User: The target is a Rap1a/Tai family immunity protein from Rhizobium: MKWLGLLVLTSLFPATACAFTGAELIQADKSFATGYVFGVVEYQTGVLDNDDPDFMKVRNCVINARMTAGTFYDVSVQYFRTHPKALTEPAFGGIIKAMKDMCQ

The starting binder is an antibody Fv: VH: EVQLVQSGAEVKKPGESLKISCKGSGYTFKVVIIGWVRQMPGKGLEWMGIILLNYSIIRYSPSFQGQVTISADKSITTAYLQWSSLKASDTAMYYCARLSGDNYQDFYHWGQGTLVTVSS VL: DIVMTQTPLSSPVTLGQPASISCRSSQSLRYYLGRNRLYWLQQRPGQPPRLLIYEASNRASGVPDRFSGSGAGTDFTLKISRVEAEDVGVYYCMQIYDDPPTFGGGTKVEIK

Co-folded model of the target and the binder:
Amino acid sequence: MKWLGLLVLTSLFPATACAFTGAELIQADKSFATGYVFGVVEYQTGVLDNDDPDFMKVRNCVINARMTAGTFYDVSVQYFRTHPKALTEPAFGGIIKAMKDMCQ
Amino acid sequence: EVQLVQSGAEVKKPGESLKISCKGSGYTFKVVIIGWVRQMPGKGLEWMGIILLNYSIIRYSPSFQGQVTISADKSITTAYLQWSSLKASDTAMYYCARLSGDNYQDFYHWGQGTLVTVSS
Amino acid sequence: DIVMTQTPLSSPVTLGQPASISCRSSQSLRYYLGRNRLYWLQQRPGQPPRLLIYEASNRASGVPDRFSGSGAGTDFTLKISRVEAEDVGVYYCMQIYDDPPTFGGGTKVEIK
């Protein structure tokens, strides 16, 4: 009977896997975080056939801004610092919102 | 149409401060990125840094980090380059350039240049 | 820093003959949408630089079609099919792929 009381139940509950958050992005190694931001920007600009006019407006603005990955990172960090709710949300969503805010 | 007009030539002595300007007009694209470029006498072009005007986000080239200050006044669409203490080695032509725009006539437009001469 | 290596340093050319300028980057300049963040500038004597070619192969507005750019990744070429007197000056390649932006060393085109 002792062996039935030693079941490790913590392995049966997946950790609540959250997407990489805005807070984690700001605290991450800058080189890694800059690469992450660039990847989100590449996704945002690579979606070509979208009927949503708001999405396409931001996409075209981001393409025409012609910023480096480092500048996209700095814009994103400034957005997170001025929008505390974004710190607890997925980082990629906050980066997309930062691009929308820049292009408004 | 985009125009970048720079402040006039400067003759200075070592140790003096200086602030030169680059005023833009005709901006139609919301994102405004201005860069500063140095050209020493008889030499090539060197990027000094860039500024994103709306955010006052500044990125310096490493050899210019701590050597100059880039700033802007968004209200008059003007970027600045300044030295707290000039050296003779700062003698050069300084250009500003716009690095953003949804019209290819609107991006990579260059100012006319500002000649800075620093001599004792 | 991305190092831009430009050759030749000087290109004396007979009027009406072609010129070719090479630019090599220390890493790929391929950016989102497959675009190469490589630019060619012309600086005529006593003038500010002007844009000739953007994103490796596209002529800027008002640039004659005797100017052409080609290449991708790390290797890029500017060609002038028939050099004219007004083409005298220094040509620079430039990257804005990563910080800091950087220039090649320049190529002086002159009439011999």
């Amino acid at each position: 009977m002792k062996w039935l009381g030693l079941l490790v139940l913590t392995s049966l509950f997946p950790a609540t896997a959250c997407a990489f958050t805005g807070a984690e992005l700001i605290q991450a190694d800058k080189s890694f975080a800059t690469g992450y931001v660039f990847g989100v920007v590449e996704y945002q600009t690579g979606v070509l056939d979208n009927d949503d006019p708001d999405f396409m407006k931001v996409r075209n603005c981001v393409i025409n801004a012609r910023m480096t990955a480092g500048t996209f990172y700095d814009v994103s960090v400034q957005y997170f610092r001025t929008h505390p709710k974004a710190l607890t949300e997925p980082a990629f969503g906050g980066i997309i919102k930062a691009m929308k805010d820049m292009c408004q | 149409e985009v125009q970048l007009v720079q402040s006039g030539a400067e003759v200075k002595k070592p140790g003096e401060s200086l602030k030169i300007s680059c005023k833009g007009s005709g901006y139609t694209f919301k994102v405004v990125i201005i860069g500063w470029v140095r050209q020493m006498p008889g030499k090539g072009l060197e990027w000094m840094g860039i500024i994103l005007l709306n955010y006052s986000i500044i990125r310096y080239s490493p050899s210019f980090q701590g050597q100059v200050t880039i700033s802007a006044d968004k209200s008059i669409t003007t970027a600045y380059l300044q030295w707290s203490s000039l050296k003779a080695s700062d003698t050069a032509m300084y250009y500003c350039a716009r690095l953003s725009g949804d019209n290819y006539q609107d991006f990579y437009h260059w100012g006319q240049g500002t000649l800075v001469t620093v001599s004792s | 820093d991305i190092v831009m290596t430009q050759t030749p340093l000087s290109s004396p050319v007979t009027l009406g003959q072609p010129a070719s300028i090479s630019c090599r980057s220390s890493q790929s300049l391929r950016y989102y949408l497959g675009r190469n963040r490589l630019y060619w500038l012309q600086q005529r004597p006593g003038q500010p630089p002007r844009l000739l070619i953007y994103e490796a192969s596209n002529r800027a507005s008002g640039v004659p079609d005797r100017f052409s750019g080609s290449g991708a990744g790390t290797d890029f070429t500017l060609k002038i099919s028939r050099v004219e007197a007004e083409d005298v000056g220094v040509y620079y390649c430039m990257q804005i792929y990563d910080d800091p932006p950087t220039f090649g060393g320049g190529t002086k085109v002159e009439i011999k």

Where do they meet?

Reply: Binder residues carry HC or LC for heavy or light chain, numbered sequentially along each; unprefixed residues are the target's. Both chains converge on the stretch from Asn64 to Thr68. HC CDR2 also covers helical Asp74, Val75 and Met102, while LC CDR1 lies against Phe38, Glu42 and Ile63. All structures and binding outcomes here come from computation, not measurement.

User: HC Tyr104, in CDR3, rests against Arg66 and hydrogen-bonds to it. Does HC Tyr104Asp impair binding?

Reply: No, it improves predicted binding, and this mutant becomes the running best. The aspartate makes no lasting contact, but LC Glu55 gains a salt bridge to Arg66. LC Arg37 gains a hydrogen bond to the Met67 backbone, while LC Tyr32 loses its bond to the Ile63 backbone. Removing the ring may free Arg66 to find a charged partner.

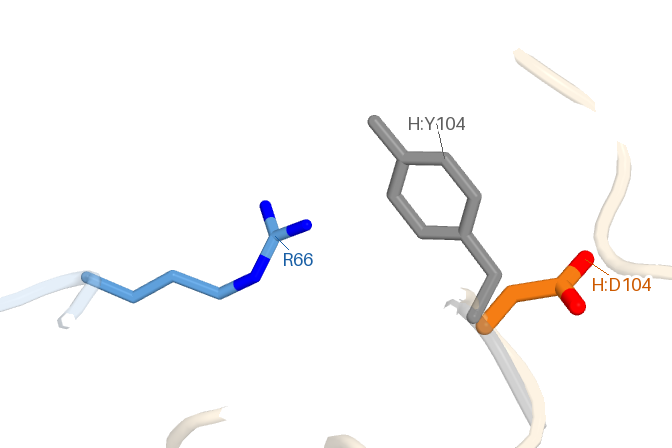
HC Tyr104Asp beside Arg66, with the old side chain gray, the new one orange and target residues blue. Each close-up shows one of several predicted models, with close polar atoms joined by dashes; some don't hold up in repeat predictions, and the text doesn't count them.

User: LC Tyr97, in CDR3, only grazes Thr68. Does LC Tyr97Leu compromise binding relative to the running best?

Reply: No, it is predicted to match it, so the tyrosine stays. Leucine brushes Thr68 and Ala69, suggesting that neither side chain contributes much.

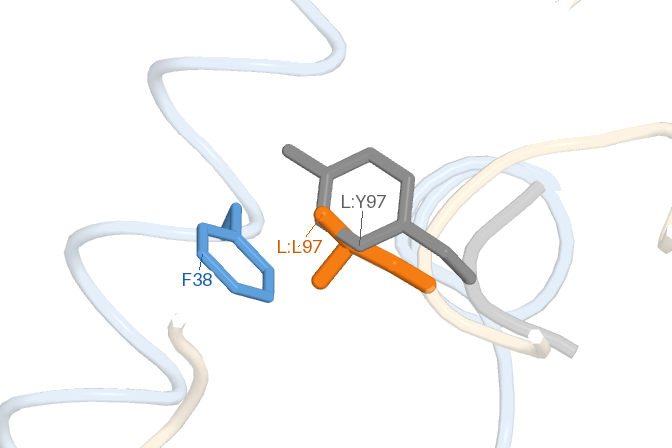
LC Tyr97Leu, shown with Phe38.

User: LC Tyr31, in CDR1, leans on Phe38 and hydrogen-bonds to the Met67 backbone. Is the LC Tyr31Met mutant worse at binding?

Reply: No, the two are comparable in prediction, and the running best stands. Methionine still meets Phe38 but lacks the hydrogen bond, and LC Arg37 loses its Arg66 packing and Met67 bond. Covering Phe38 may matter more than the hydroxyl does.

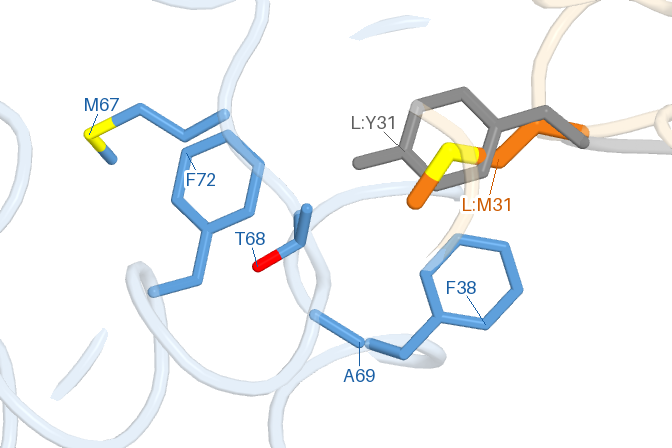
LC Tyr31Met among Phe38, Met67, Thr68, Ala69 and Phe72.

User: In the CDR3 loops, HC Phe107 lies against Arg66, and LC Asp99 touches and hydrogen-bonds to Thr68. Would a mutant with HC Phe107Gln and LC Asp99Trp lose grip?

Reply: Yes, its predicted grip would loosen greatly, and it is dropped. No reliable bound arrangement emerges, so there are no new contacts to interpret. Tryptophan may crowd Thr68, or glutamine may support Arg66 poorly, but the effects cannot be separated.

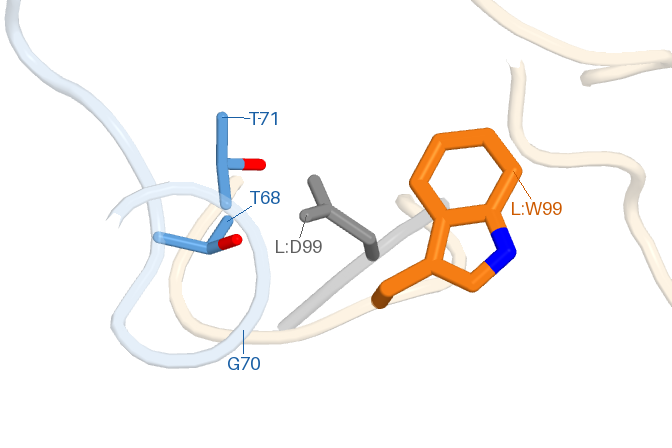
LC Asp99Trp near Thr68, Gly70 and Thr71.

User: In CDR2, HC Ile50 skims Thr71 and HC Ile57 sits against Asp74 and Val75. If HC Ile50Val and HC Ile57Leu were the only differences, would binding remain the same?

Reply: No, it is expected to decrease, so both isoleucines stay. Valine has no stable contact, leucine keeps the same neighbours, and LC Arg37 loses its Met67 backbone bond. Side-chain length or branching may matter here even when hydrophobic character is preserved.

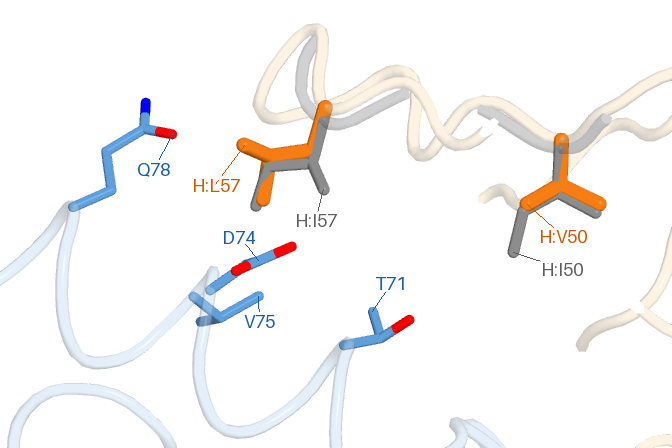
HC Ile57Leu and HC Ile50Val with Thr71, Asp74, Val75 and Gln78.

User: HC Arg59, in CDR2, touches Gly70 and salt-bridges to Asp74, though near the target's positive Lys30. LC Tyr31 still meets Phe38 and Met67. Do HC Arg59Gln and LC Tyr31Gln impair binding?

Reply: Yes, predicted binding is impaired, and neither is kept. HC Gln59 hydrogen-bonds to Thr71, Asp74 and the Gly70 backbone, while LC Gln31 touches Phe38 without bonding to Met67. Neutral hydrogen bonds may not replace the salt bridge, or a polar amide may suit Phe38 poorly.

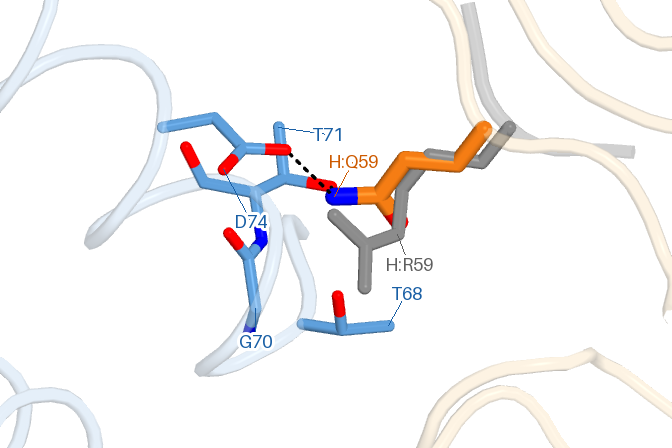
HC Arg59Gln with Thr68, Gly70, Thr71 and Asp74.

User: HC Ile33, in CDR1, contacts Met67. Does HC Ile33Leu compromise binding?

Reply: No, it is a predicted improvement and joins the running best. Leucine keeps the Met67 contact and HC Leu52 now reaches it too, although LC Arg37 stops packing against Arg66. The different branching probably lets nonpolar groups settle better around the methionine.

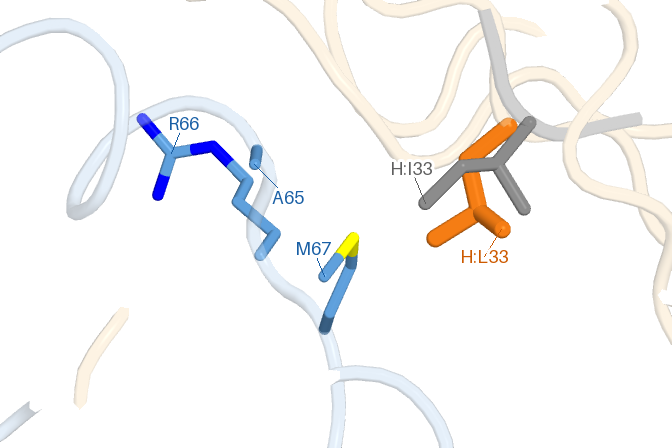
HC Ile33Leu beside Ala65, Arg66 and Met67.

User: HC Ser56, in CDR2, has no stable contact, and LC Tyr32, in CDR1, currently rests on Glu42. Is the mutant with HC Ser56Asn and LC Tyr32Leu worse than the running best?

Reply: No, it is modelled as better, and both carry forward. LC Leu32 nestles against Phe38, Val41 and Glu42, and LC Arg37 regains its Arg66 packing. Leucine plausibly suits this largely nonpolar helical patch. HC Asn56 makes no lasting contact, though an indirect contribution cannot be excluded.

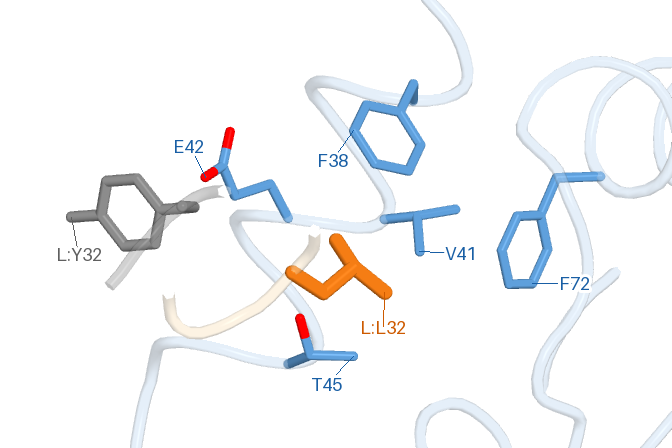
LC Tyr32Leu near Phe38, Val41, Glu42 and Thr45, with the old binder laid onto the new pose.

User: LC Tyr31 retains its Phe38 contact and Met67 backbone bond. Would the LC Tyr31Phe mutant lose grip?

Reply: No, its computed grip stays about the same, and tyrosine is retained. Phenylalanine touches Phe38 and Thr68, and HC Tyr108 reaches Arg66. The Met67 bond disappears, as do the HC Val31 contact with Met102 and the LC Arg37 bond to the Arg66 backbone. Again the hydroxyl looks dispensable.

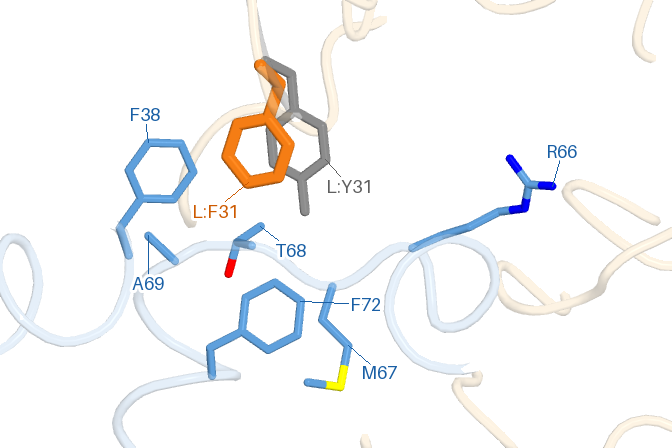
LC Tyr31Phe with Phe38, Met67, Thr68 and neighbouring target residues.

User: In the CDR3 loops, HC Ser100 sits against Ala65 and LC Asp98 grazes Thr68. With only HC Ser100Pro and LC Asp98Arg changed, would binding remain the same?

Reply: No, it is predicted to fall sharply, and both are discarded. The complex is too uncertain to assign contacts. Proline could distort its loop, or the charge reversal could be unfavorable near the segment bearing Arg66.

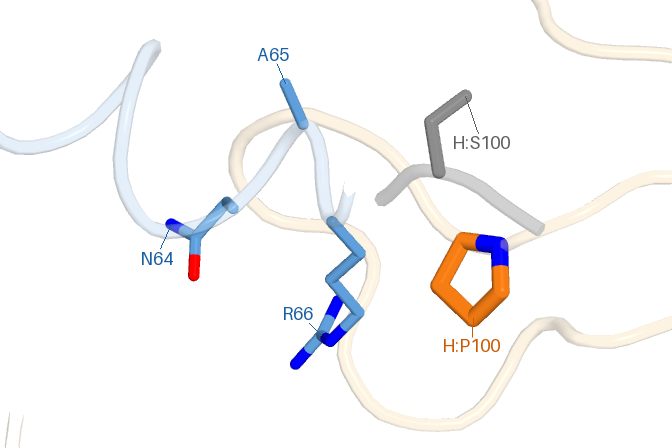
HC Ser100Pro beside Asn64, Ala65 and Arg66.

User: HC Gly101, in CDR3, hydrogen-bonds through its backbone to Asn64 and Arg66, and LC Asp99 bonds to Thr68. Do HC Gly101Val and LC Asp99Ala impair binding?

Reply: Yes, predicted binding is severely impaired, so neither is kept. Valine touches both residues and keeps the Asn64 bond but loses the one to Arg66. Alanine touches Thr68 without bonding. Elsewhere, HC Tyr55 loses a backbone bond to Gln78, HC Arg59 leaves Thr71 and HC Asp102 leaves Asn64. Lost hydrogen bonds or added bulk may shift the whole fit.

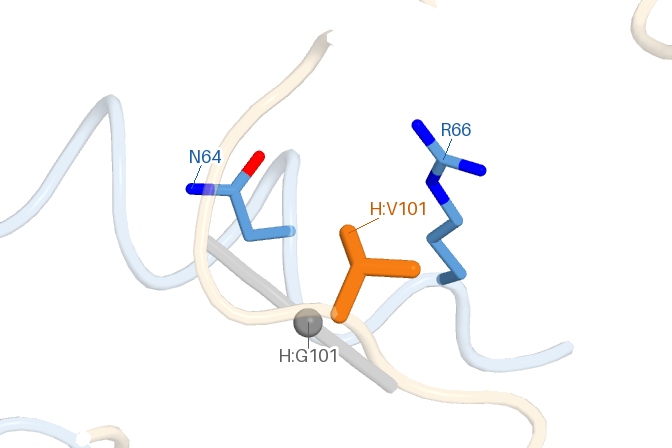
HC Gly101Val with Asn64 and Arg66.

User: HC Tyr55, in CDR2, covers Val75, Gln78 and Met102, with hydrogen bonds to Gln78, Asp101 and Met102. LC Tyr31 meets Phe38 and Met67. Do HC Tyr55Leu and LC Tyr31Leu compromise binding?

Reply: No, the mutant is predicted to match the running best, which stays. HC Leu55 keeps Val75, Met102 and its backbone bond to Gln78, while LC Leu31 contacts Phe38 and Glu42. Other residues gain contacts at Glu42, Gly46 and Gly70 and lose some at Phe38, Met67 and Met102. Nonpolar bulk may be enough at both positions, though gains could be masking losses.

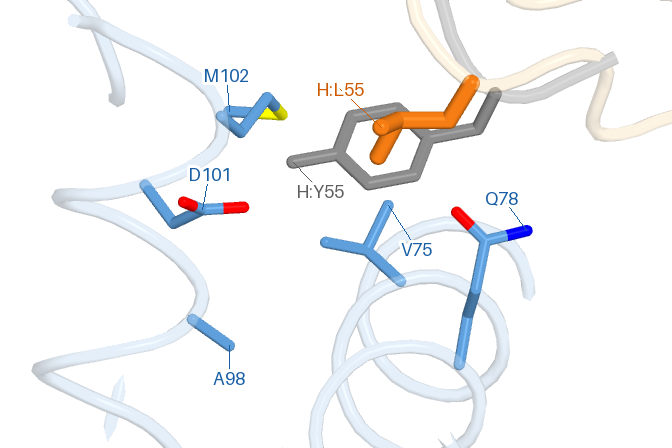
HC Tyr55Leu among Val75, Gln78, Ala98, Asp101 and Met102.

User: HC Asn103, in CDR3, has no persistent contact. Is the HC Asn103Asp mutant worse at binding?

Reply: No, it is computed to be comparable and is not adopted. Aspartate forms a salt bridge with Arg66, while HC Asp102 loses contact with Asn64. Because Arg66 already has LC Glu55 as a partner, the new bridge may barely repay the cost of shedding water.

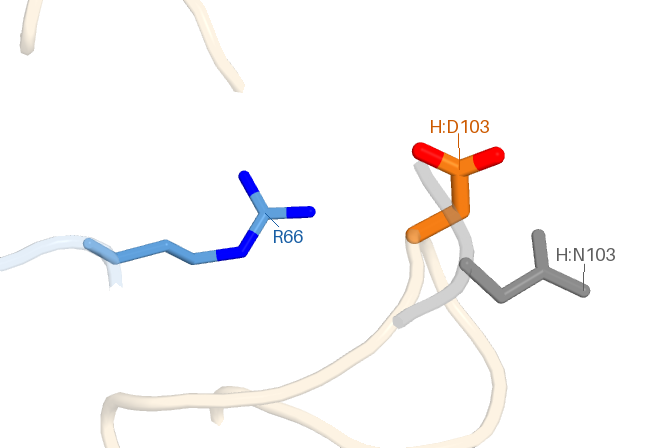
HC Asn103Asp beside Arg66.

User: HC Leu33 touches Met67, and LC Leu32 touches Phe38, Val41 and Glu42. Would a mutant with HC Leu33Phe and LC Leu32Tyr lose grip?

Reply: Yes, its modelled grip would loosen, so both leucines stay. Phenylalanine adds Arg66, and tyrosine adds Val62, Ile63 and hydrogen bonds to Thr45 and the Gly46 backbone. LC Leu33 shifts from Ile63 toward Glu42 and Gly46, and HC Arg59 leaves Thr71. The added contacts do not explain the decline; the larger rings may strain the fit.

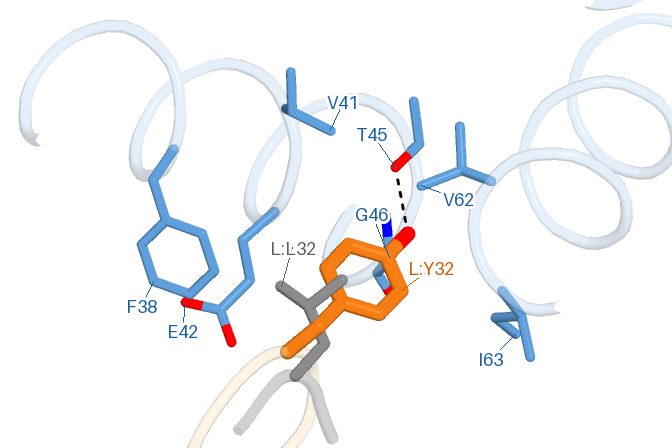
LC Leu32Tyr with Phe38, Val41, Glu42, Thr45, Gly46, Val62 and Ile63.

User: HC Phe29, in CDR1, lies across Cys61, Asn64 and Ala65, and HC Tyr55 engages Val75, Gln78, Asp101 and Met102. If HC Phe29Gln and HC Tyr55Ser were the only differences, would binding remain the same?

Reply: No, it is predicted to decrease, and both rings are retained. Glutamine only skims Cys61 and Asn64, and serine keeps just the backbone bond to Gln78. A backbone bond to Arg66 passes from HC Gly101 to HC Asn103, and HC Asp102 leaves Asn64. Lost nonpolar packing at either substituted position is the likely cause.

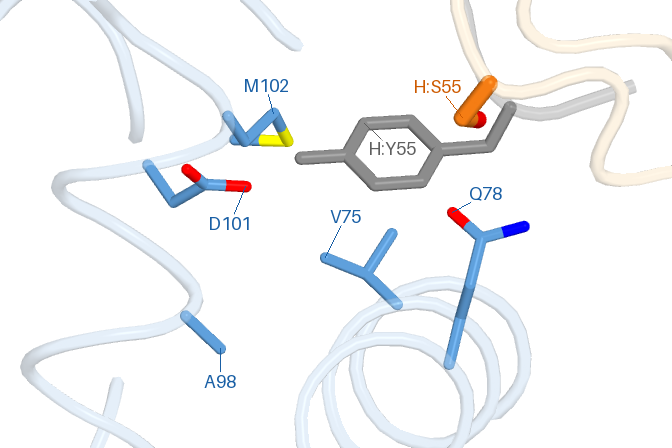
HC Tyr55Ser among Val75, Gln78, Ala98, Asp101 and Met102.

User: In CDR3, LC Ile96 brushes Thr68 and LC Pro101 has no stable contact. Do LC Ile96Glu and LC Pro101His impair binding?

Reply: No, they improve predicted binding and enter the running best. Both lightly touch Thr68, and glutamate also grazes Arg66. LC Tyr39 gains a hydrogen bond to Arg66, while HC Leu33 and HC Leu52 lose Met67. A more welcoming polar environment for Arg66 could explain the gain, but neither substitution can be credited alone.

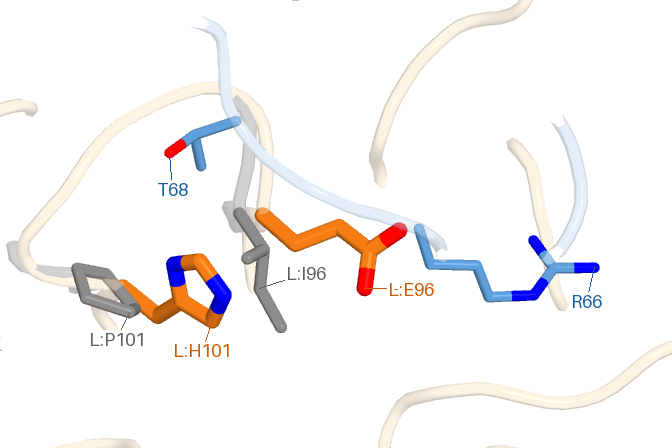
LC Ile96Glu and LC Pro101His with Arg66 and Thr68.

User: HC Ser100 rests on Ala65, and LC Leu32 on Phe38, Val41 and Glu42. Do HC Ser100Gly and LC Leu32Lys compromise binding?

Reply: Yes, they heavily compromise predicted binding and are dropped. Glycine only brushes Asn64 through Arg66, and lysine keeps only Glu42. Among other shifts, LC Tyr31 loses its bonds to the Met67 and Ala69 backbones, and positive LC Arg35 comes close to Arg66. Lost hydrophobic packing, a looser loop and charge repulsion may all contribute.

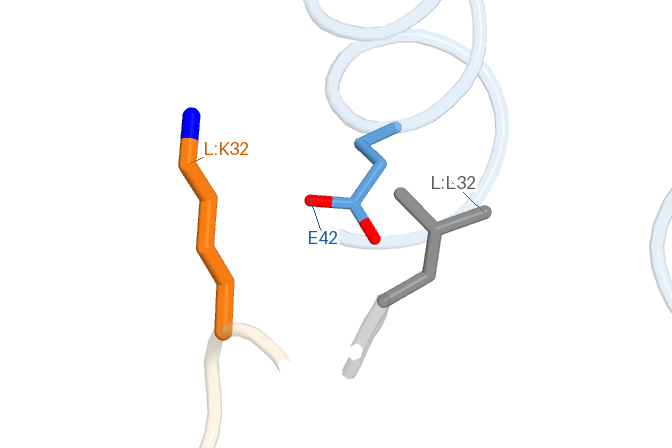
LC Leu32Lys beside Glu42, with the old binder laid onto the new pose.

User: Which design comes out best overall?

Reply: The one carrying HC Ile33Leu, HC Ser56Asn, HC Tyr104Asp, LC Tyr32Leu, LC Ile96Glu and LC Pro101His. It is predicted to bind far better than the start, with a confidently modelled interface.

Its sequence is: VH: EVQLVQSGAEVKKPGESLKISCKGSGYTFKVVLIGWVRQMPGKGLEWMGIILLNYNIIRYSPSFQGQVTISADKSITTAYLQWSSLKASDTAMYYCARLSGDNDQDFYHWGQGTLVTVSS VL: DIVMTQTPLSSPVTLGQPASISCRSSQSLRYLLGRNRLYWLQQRPGQPPRLLIYEASNRASGVPDRFSGSGAGTDFTLKISRVEAEDVGVYYCMQEYDDPHTFGGGTKVEIK

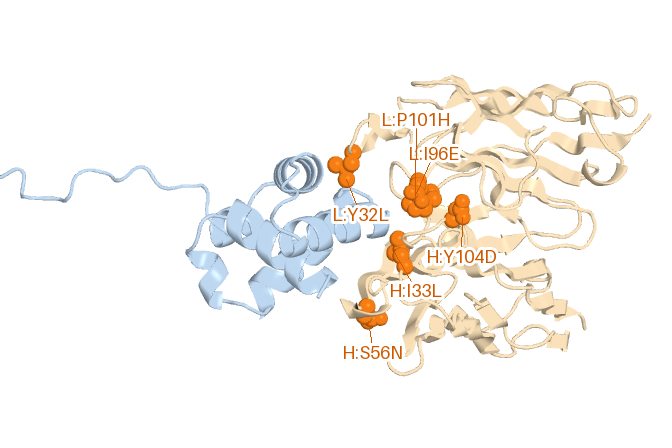
The final complex, with the target pale blue, the binder pale orange and side chains that differ from the start as orange spheres.

User: What does this target want from a binder?

Reply: The predictions favor acidic and hydrogen-bonding partners around Arg66, supplied by LC Glu55 and LC Tyr39, with HC Phe107 and LC Arg37 alongside. A further salt bridge brings no clear gain. Nearby, they favor keeping small HC Ser100 and HC Gly101 against Ala65 and Asn64, and LC Asp99 bonded to Thr68. Every large predicted loss alters one of these three, though always with another substitution.

On the flanks, they favor well-fitted nonpolar side chains: LC Leu32 on Phe38 and Val41, an aromatic residue, methionine or leucine at LC position 31, and tyrosine or leucine at HC position 55 over Val75 and Met102. They also favor leucine at HC position 33, and retaining HC Phe29, HC Ile50, HC Ile57 and the HC Arg59 salt bridge to Asp74.

With the caution that paired substitutions share the blame, the predictions argue against polar or charged residues on those nonpolar patches, and against swapping HC Leu33 and LC Leu32 for rings, even when the rings touch more of the target.